# Nanobody substitutions against a glycolipid transfer protein domain

The target is a glycolipid transfer protein domain-containing protein from Rhizoctonia solani.

Target sequence: MSNFIQSLKKSFVDVPVTEDGVDTASFLEASEGLVELFQHFNATAFAPVKNDLTTNIGKVRTRLTSHPTESVTLEKLIEKEKKEKKQPATEGLMWLLRGLSFTGKALQHCQADKTAEIADGFNSSYTQTLQPHHGILVKGVFSLAMKACPYRKDFYEKIGSPPDDQLNAWLGALDAIVARMDVFYKAGGYGEVYKPKK

Starting nanobody, numbered sequentially along the chain: QVQLVESGGGLVQPGGSLRLSCAASGFSLSDYIDSWVRQAPGEGFEWVSSIDPGGLTADGDSAKGRFTTSRDDAKNTLYLQMSNLQPEDTGVYYCATLDSSDIQSDKGSWGQGTQVTVSS

Structure prediction before any mutation:
């Protein structure tokens, strides 16, 4: 019986990362795979989270499609777009990385603490990733989402209970890509993914 | 034209109750994340509660057990039922909506606020 990790069309583990950067097309495909996790969550409560991810994937894909040779890696996409009047893909990618990290760190929390419920993982990751960038009204969005999280047992069963080594490798690969991109954003003055912990 | 109009505020004694209303026009509350936010004199904003399109509610720590948020879709009105009010609940209460399609901008529609005063 296949589990969620085995069913992925593109795993973050398989996204090429070279000295030239993170492969854009592979990263977007892997990101779409992560979005599919939210089919196991309350659709109404998580619609804002899912929509934010899919909208930002779309912003990056629009740039990739319209400027394919300039956008082969995420880093090249950012550098080339900087030269234009507006940077919708650079901004969208920054928010995409924050949202992916939000989800990835939530599951890492649950992997590290087998007594944690899914909501505990998301509460922990929210403070590390998204909360510093959000205003007062968005706090309500995430409080509603936390209240609607599935129980740990039900969620892990729905994703086919992947072995720890498979799930941790996938999460680790995502975390490494986000960390690389945060360094790149900061160094080039494009923005930041992580803010300093308060 | 999009409008949110709060009403129902006033002066109450500690332990008392109030029901705030927020009437919306120009859009449907049930398509948005609707929130109550308050501001005590000289303080920043505090999130009180929210309700989503499906009717799920979430409450801030200060509101739990005492305040109930509801929405009447037919009247396009958001409610906050407050009970066991204390002086610390004094402030201006705003209703606000958030379009979930662009949560990074935190763009929302806000009402003018309604004053709640709990005299000790």
């Amino acid at each position: 019986m296949s589990n969620f990790i085995q069913s992925l069309k593109k795993s973050f583990v398989d996204v090429p990362v070279t000295e030239d950067g993170v492969d854009t097309a592979s990263f977007l495909e892997a990101s779409e795979g992560l979005v599919e996790l939210f089919q196991h969550f309350n659709a109404t409560a998580f619609a804002p989270v899912k929509n934010d991810l899919t909208t930002n994937i779309g912003k990056v894909r629009t740039r990739l499609t319209s400027h394919p040779t300039e956008s082969v890696t995420l880093e090249k996409l950012i550098e080339k777009e900087k030269k234009e009047k507006k940077q919708p893909a650079t901004e969208g990618l920054m928010w995409l990385l924050r949202g992916l990290s939000f989800t990835g760190k939530a599951l890492q929390h649950c992997q590290a603490d087998k007594t944690a419920e899914i909501a505990d993982g998301f509460n922990s990751s929210y403070t590390q990733t998204l909360q510093p960038h959000h205003g007062i009204l968005v706090k309500g969005v995430f409080s509603l989402a936390m209240k609607a999280c599935p129980y740990r047992k039900d969620f892990y069963e729905k994703i086919g209970s992947p072995p720890d080594d498979q799930l941790n490798a996938w999460l680790g690969a995502l975390d490494a890509i986000v960390a690389r991109m945060d360094v790149f954003y900061k160094a080039g003055g494009y923005g930041e993914v992580y803010k300093p912990k308060k | 034209q999009v409008q949110l109009v709060e009403s129902g505020g006033g002066l109450v004694q500690p332990g008392g109750s109030l029901r705030l209303s927020c009437a919306a026009s120009g859009f449907s509350l049930s398509d948005y994340i609707d929130s109550w936010v308050r501001q005590a004199p000289g303080e920043g904003f505090e999130w009180v509660s929210s309700i989503d399109p499906g009717g799920l509610t979430a409450d801030g720590d200060s509101a739990k057990g005492r305040f109930t948020t509801s929405r009447d879709d037919a009247k396009n009105t958001l409610y906050l039922q407050m009970s066991n009010l204390q002086p610390e609940d004094t402030g201006v209460y705003y209703c606000a909506t958030l379009d979930s399609s662009d949560i990074q901008s935190d763009k929302g529609s806000w009402g003018q606020g309604t004053q709640v005063t709990v005299s000790s």

Every structure and binding effect described here is a computational prediction, not a measurement.

## 1. L98N and D106L

Both substitutions fall in the binder's CDR3. Leu98 rests against the target's Leu137 and Val138, and Asp106 against its Gly135 and Val138. In this model, the pair appears to leave the binder worse at binding the target than the starting design, which remains the running best.

Asn98 hydrogen-bonds to the backbone of Leu137 but loses Val138, while Leu106 keeps only Val138. Reduced coverage of this nonpolar patch may be the cost, though neither substitution can be blamed separately.

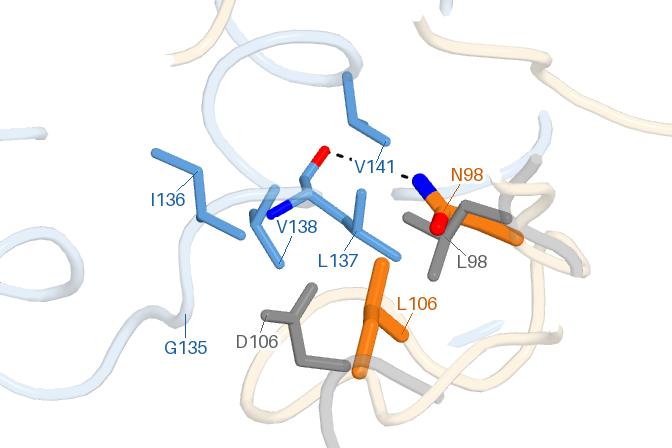
L98N and D106L beside the target's Gly135, Leu137 and Val138, with old side chains in gray, new ones in orange and target residues in blue. The close-ups each come from a single predicted structure, whose polar contacts are dashed; the description keeps to bonds found in a majority of the models.

## 2. L98M

The binder's Leu98, lying on the target's Leu137 and Val138, becomes methionine. Per the model, binding moves neither up nor down, and leucine stays.

Met98 touches the same residues. One nonpolar side chain of similar size can apparently stand in for another here.

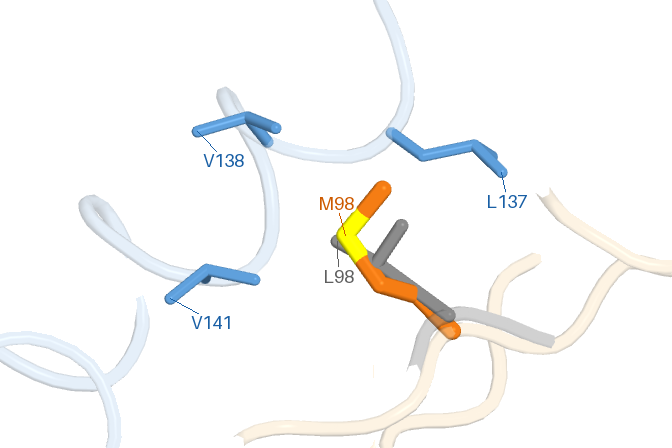
L98M with the target's Leu137, Val138 and Val141.

## 3. G54L

Gly54, in the binder's CDR2, only grazes the target's Thr44. The prediction for G54L is probably a neutral change, so it is not kept.

Leu54 makes fuller contact with Thr44, while the binder's Asp106 loses the target's Val138. Extra nonpolar bulk here seems to bring no net benefit.

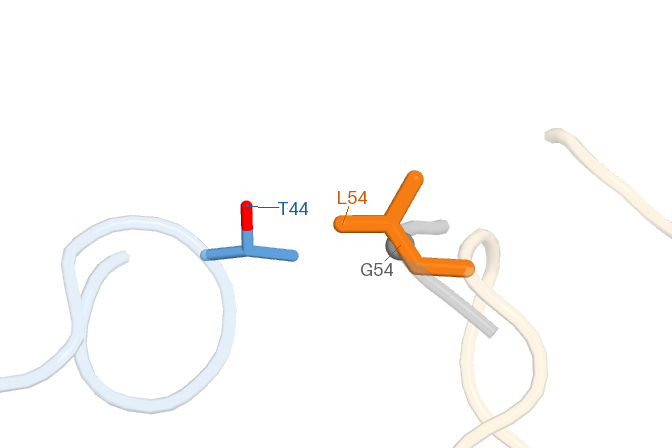
G54L with the target's Thr44.

## 4. Q104I

Gln104, in the binder's CDR3, hydrogen-bonds to the target's Asp52 and Asn56 and lies against its Trp95. In this model, Q104I appears to weaken binding, and it is dropped.

Ile104 touches the target's Asp52, Trp95 and His134 without hydrogen bonding, and the binder's Ile103 loses the target's Phe142. A wholly nonpolar side chain may sit poorly beside these polar groups, and may also disturb its neighbor.

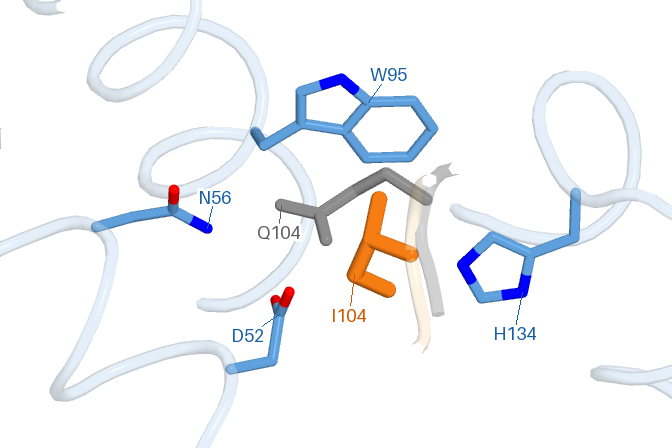
Q104I with the target's Asp52, Asn56, Trp95 and His134.

## 5. P53Q and Q104T

The binder's Pro53, in CDR2, touches the target's Thr44, and its Gln104 hydrogen-bonds to the target's Asp52 and Asn56. Per the model, binding after P53Q and Q104T stays about level with the running best. Neither is kept.

Gln53 still meets Thr44, while Thr104 retains only the target's Trp95. The glutamine's hydrogen bonds therefore look dispensable, and their loss alone is unlikely to explain Q104I. A small polar residue may simply be easier to accommodate.

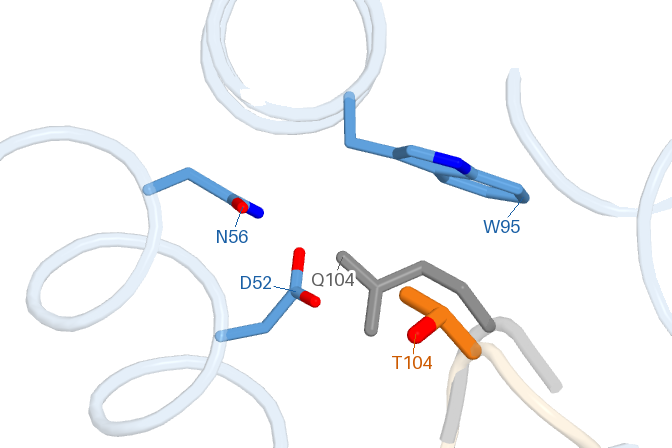
Q104T with the target's Asp52, Asn56 and Trp95.

## 6. A96N and Q104Y

Ala96, at the base of the binder's CDR3, touches the target's Leu137, while Gln104 meets the target's Asp52, Asn56 and Trp95. With A96N and Q104Y, the predicted result is probably a worse binder, and both are discarded.

Asn96 stays on Leu137. Tyr104 reaches the target's Asp52, Trp95, His134 and Val138, and the binder's Phe45 gains the target's Ile136. However, the binder's Leu98 and Asp106 lose Val138, and its Ile103 loses Phe142. The large ring may crowd the loop, although Asn96 could also contribute.

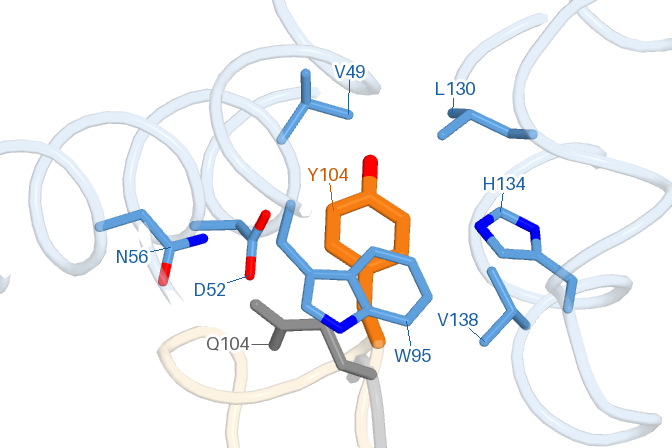
Q104Y with the target's Asp52, Asn56, Trp95, His134 and Val138.

## 7. P53Q

The binder's Pro53, which touches the target's Thr44, now changes alone. In this model, P53Q appears to leave binding no better or worse, and proline stays.

Gln53 preserves the contact, suggesting that the rigid proline ring is not needed.

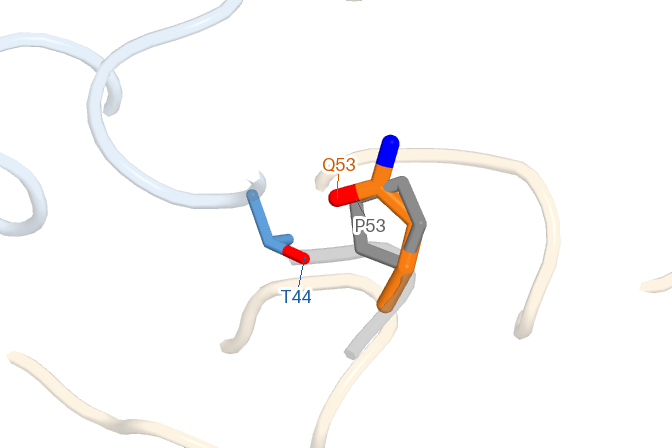
P53Q with the target's Thr44.

## 8. D106I

The binder's Asp106 lies against the target's Gly135 and Val138. Per the model, binding after D106I moves downward relative to the running best, so aspartate stays.

Ile106 keeps Gly135 but loses Val138. A target loop meets a helix here, and its exposed backbone may suit a carboxylate better than a branched hydrocarbon.

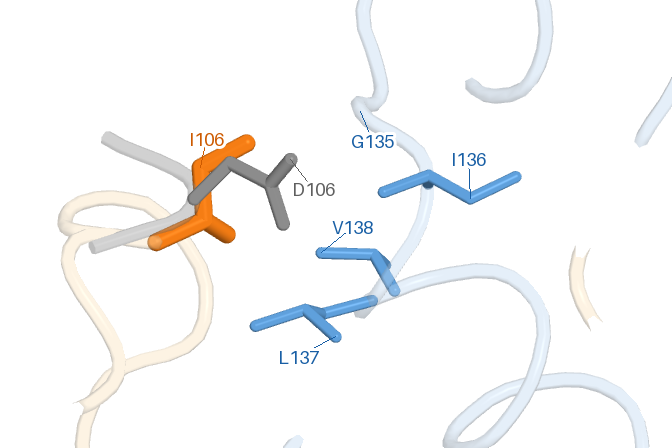
D106I with the target's Gly135, Ile136, Leu137 and Val138.

## 9. S35F and D106L

Ser35, in the binder's CDR1, brushes the target's Leu137, while Asp106 meets the target's Gly135 and Val138. The prediction for S35F with D106L is a much worse binder, and neither is kept.

Phe35 contacts the target's Leu137, Gly140 and Val141, but Leu106 hardly reaches Val138. The binder's Val37 also loses the target's Ile136, and its Leu98 loses Val138. The phenyl ring may wedge the surfaces apart, though its effect cannot be separated from that of Leu106.

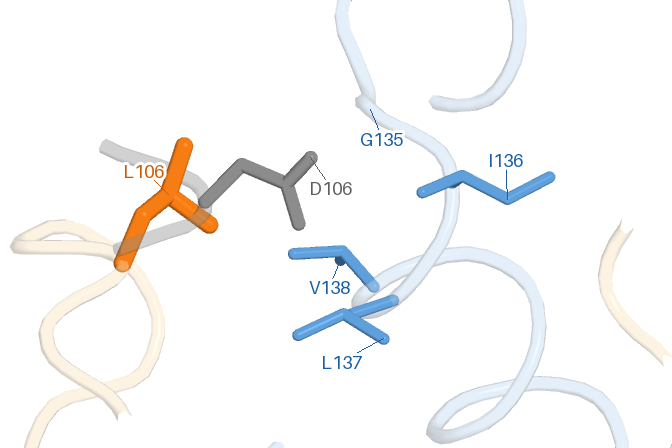
D106L with the target's Gly135, Ile136, Leu137 and Val138.

## 10. I33V and D106Y

Ile33, in the binder's CDR1, rests on the target's Val141, and Asp106 on the target's Gly135 and Val138. In this model, I33V with D106Y appears to reduce binding, and the pair is dropped.

Val33 touches the target's Leu144 as well as Val141, and Tyr106 keeps the aspartate's partners. The contacts do not explain the decline, although every variant so far that removes the acid at 106 is predicted to bind less well.

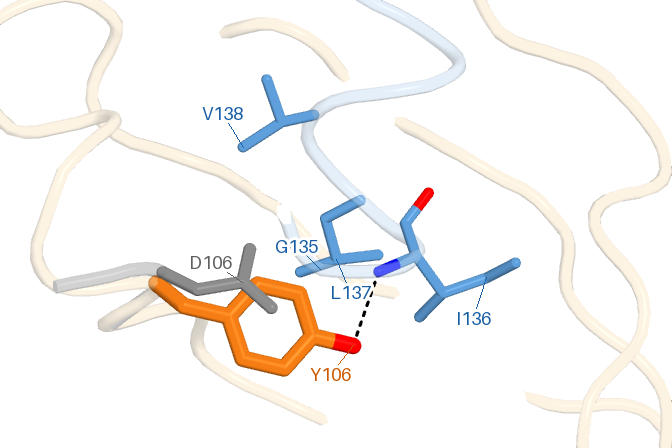
D106Y with the target's Gly135, Ile136, Leu137 and Val138.

## 11. I33V

The binder's Ile33, on the target's Val141, is shortened to valine with no other substitution. Per the model, binding moves upward, and this variant becomes the running best.

Val33 contacts both Val141 and Leu144. Losing a carbon may let it settle more snugly against this nonpolar face of the target's helix. The comparison also points to D106Y as the harmful substitution in variant 10.

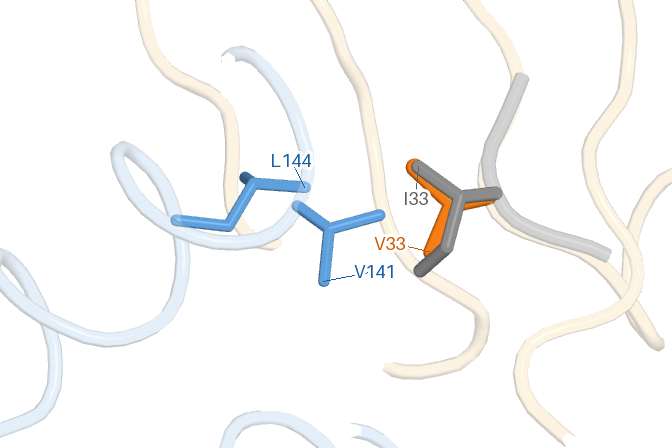
I33V with the target's Val141 and Leu144.

## 12. P53Q and Q104E

In the running best, the binder's Pro53 touches the target's Thr44, and its Gln104 hydrogen-bonds to the target's Asp52 and leans on Trp95. P53Q with Q104E is predicted to give a better binder, and both are carried forward.

Gln53 only skims Thr44. Glu104 hydrogen-bonds to the target's Asn56 and touches its Trp95 and Asp52, despite sharing the latter's negative charge. Elsewhere, the binder's own Asp52 gains the target's Leu144, while its Leu56 loses Ala148.

P53Q alone was neutral earlier, so Q104E is the likelier contributor, though it is not tested alone. The bond to Asn56 may help outweigh the charge repulsion.

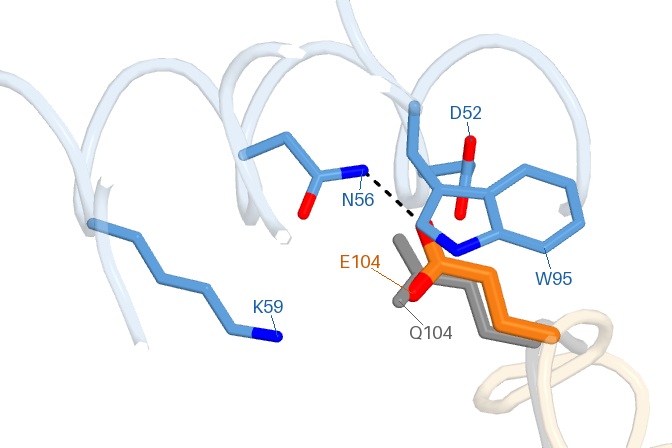
Q104E with the target's Asp52, Asn56, Lys59 and Trp95.

## 13. S100G and G108Y

In the binder's CDR3, Ser100 touches the target's Pro48, and Gly108 has only marginal contact with the target's Leu137. In this model, S100G with G108Y appears to leave the binder far worse at binding, and both are discarded.

Gly100 largely loses Pro48, while Tyr108 lies against Leu137. Adding a glycine may loosen the loop, and replacing one with a bulky residue may strain it. This variant cannot distinguish the two.

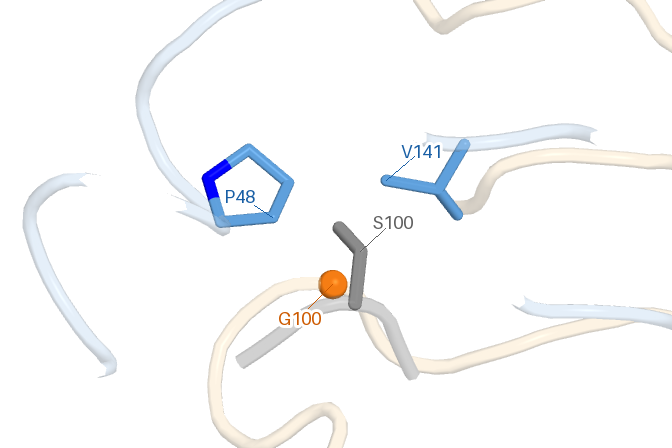
S100G with the target's Pro48 and Val141.

## 14. G54D and D106E

The binder's Gly54 grazes the target's Thr44, and in the running best its Asp106 hydrogen-bonds to the backbone of the target's Gly135. Per the model, binding after G54D and D106E moves upward, making this the new running best.

Asp54 lies against Thr44 and hydrogen-bonds to it. Glu106 keeps the bond to Gly135 and also reaches the target's Val138. The binder's Gln53 regains Thr44, while its Ile103 loses Pro48.

Aspartate offers the threonine a polar partner, which Leu54 could not, and glutamate adds reach while preserving the acid. Either or both may account for the gain.

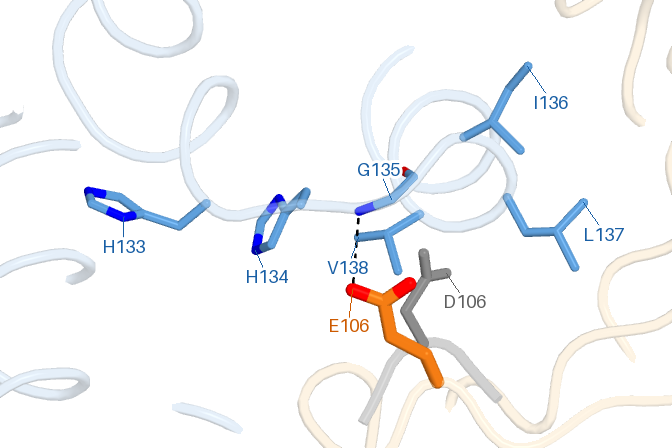
D106E with the target's His134, Gly135, Leu137 and Val138.

## 15. S100A

The binder's Ser100 sits against the target's Pro48. The prediction for S100A is probably a neutral change, and serine stays.

Ala100 keeps the contact, which suggests that a small side chain suffices and the hydroxyl adds little.

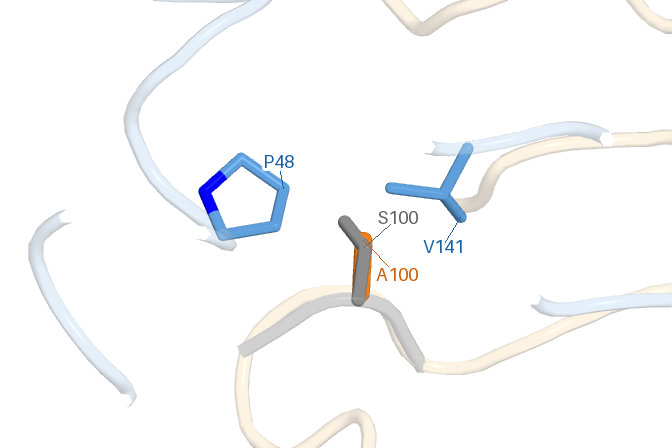
S100A with the target's Pro48 and Val141.

## 16. V33I and I51M

The binder's Val33 touches the target's Val141 and Leu144, while Ile51, in CDR2, only brushes Leu144. In this model, V33I with I51M appears to weaken binding, so the running best stands.

Ile33 loses Leu144, and Met51 remains marginal. The binder's Ile103 trades the target's Asp52 for Pro48 and Val141, its Trp47 loses Lys139, and its own Asp52 loses Leu144. The result agrees with the earlier preference for valine at 33, though Met51 may share the blame.

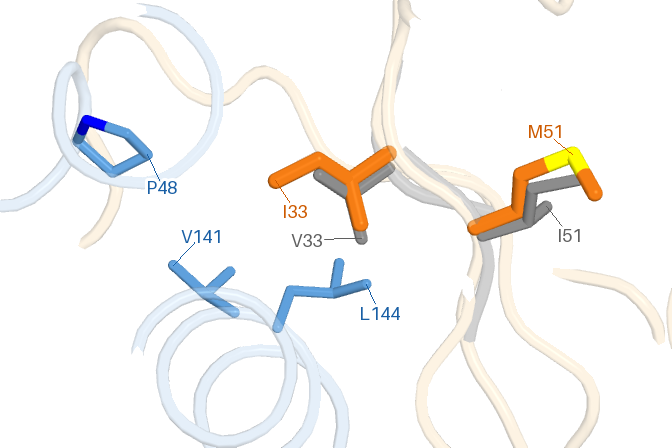
V33I and I51M with the target's Pro48, Val141 and Leu144.

## 17. T97G and L98Q

In the binder's CDR3, Thr97 lightly touches the target's Leu137, and Leu98 covers Leu137 and Val138. Per the model, binding after T97G and L98Q moves downward, and neither is kept.

Gly97 remains peripheral, and Gln98 holds only Leu137. The binder's Glu106 also loses Val138, although its Ser100 gains Val141 and its Ile103 regains Pro48. As with Asn98, a polar amide seems to cover this patch poorly, but both amides are tested only alongside another substitution.

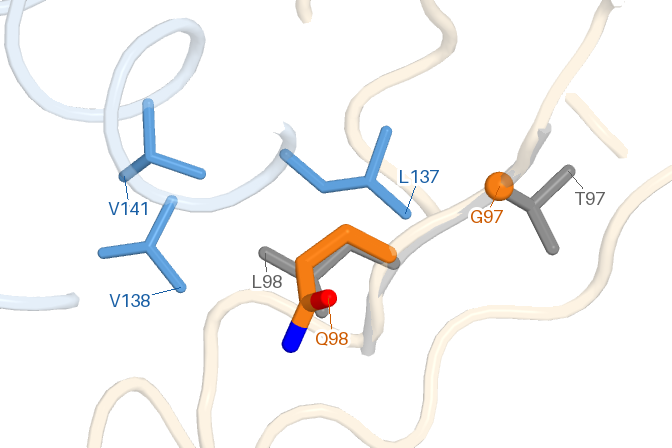
T97G and L98Q with the target's Leu137, Val138 and Val141.

## The resulting design

The best design overall is variant 14, which carries I33V, P53Q, G54D, Q104E and D106E. It is predicted to bind far better than the starting nanobody, and its interface is modelled with confidence.

Final sequence: QVQLVESGGGLVQPGGSLRLSCAASGFSLSDYVDSWVRQAPGEGFEWVSSIDQDGLTADGDSAKGRFTTSRDDAKNTLYLQMSNLQPEDTGVYYCATLDSSDIESEKGSWGQGTQVTVSS

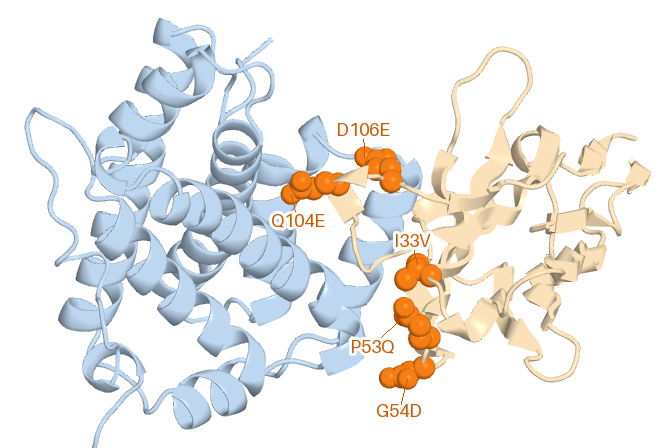
The whole final complex, with the target in pale blue, the binder in pale orange and the side chains that differ from the start as orange spheres.

## What this target wants from a binder

The predictions favor close-fitting, mostly nonpolar coverage of the target's helix from Ile136 to Leu144. The binder's Val33 meets Val141 and Leu144, where it does better than isoleucine, and leucine or methionine at 98 covers Leu137 and Val138. The binder's Trp47, Ser50, Leu56, Ala58, Ala96, Ile103 and Trp110 complete this surface, and the backbone of its Thr57 bonds to the target's Lys147. Of these supporting positions, only 96 is ever varied.

Around that core, the predictions favor polar side chains: Asp54 toward the target's Thr44, Glu104 toward its Asn56, and an acid at 106 toward the backbone of its Gly135. Each of the final acids arrives in a pair of substitutions, so its individual worth is uncertain. Binder position 53 accepts proline or glutamine, and position 100 accepts serine or alanine.

The predictions argue against isoleucine at binder position 104 and against nonpolar or aromatic replacements at 106. On evidence from pairs only, they also discourage amides at 96 and 98, glycine at 97 and 100, and aromatic rings at 35, 104 and 108. Those rings all gain contacts in variants with weaker predicted binding, so a new contact should be judged together with what the rest of the interface loses.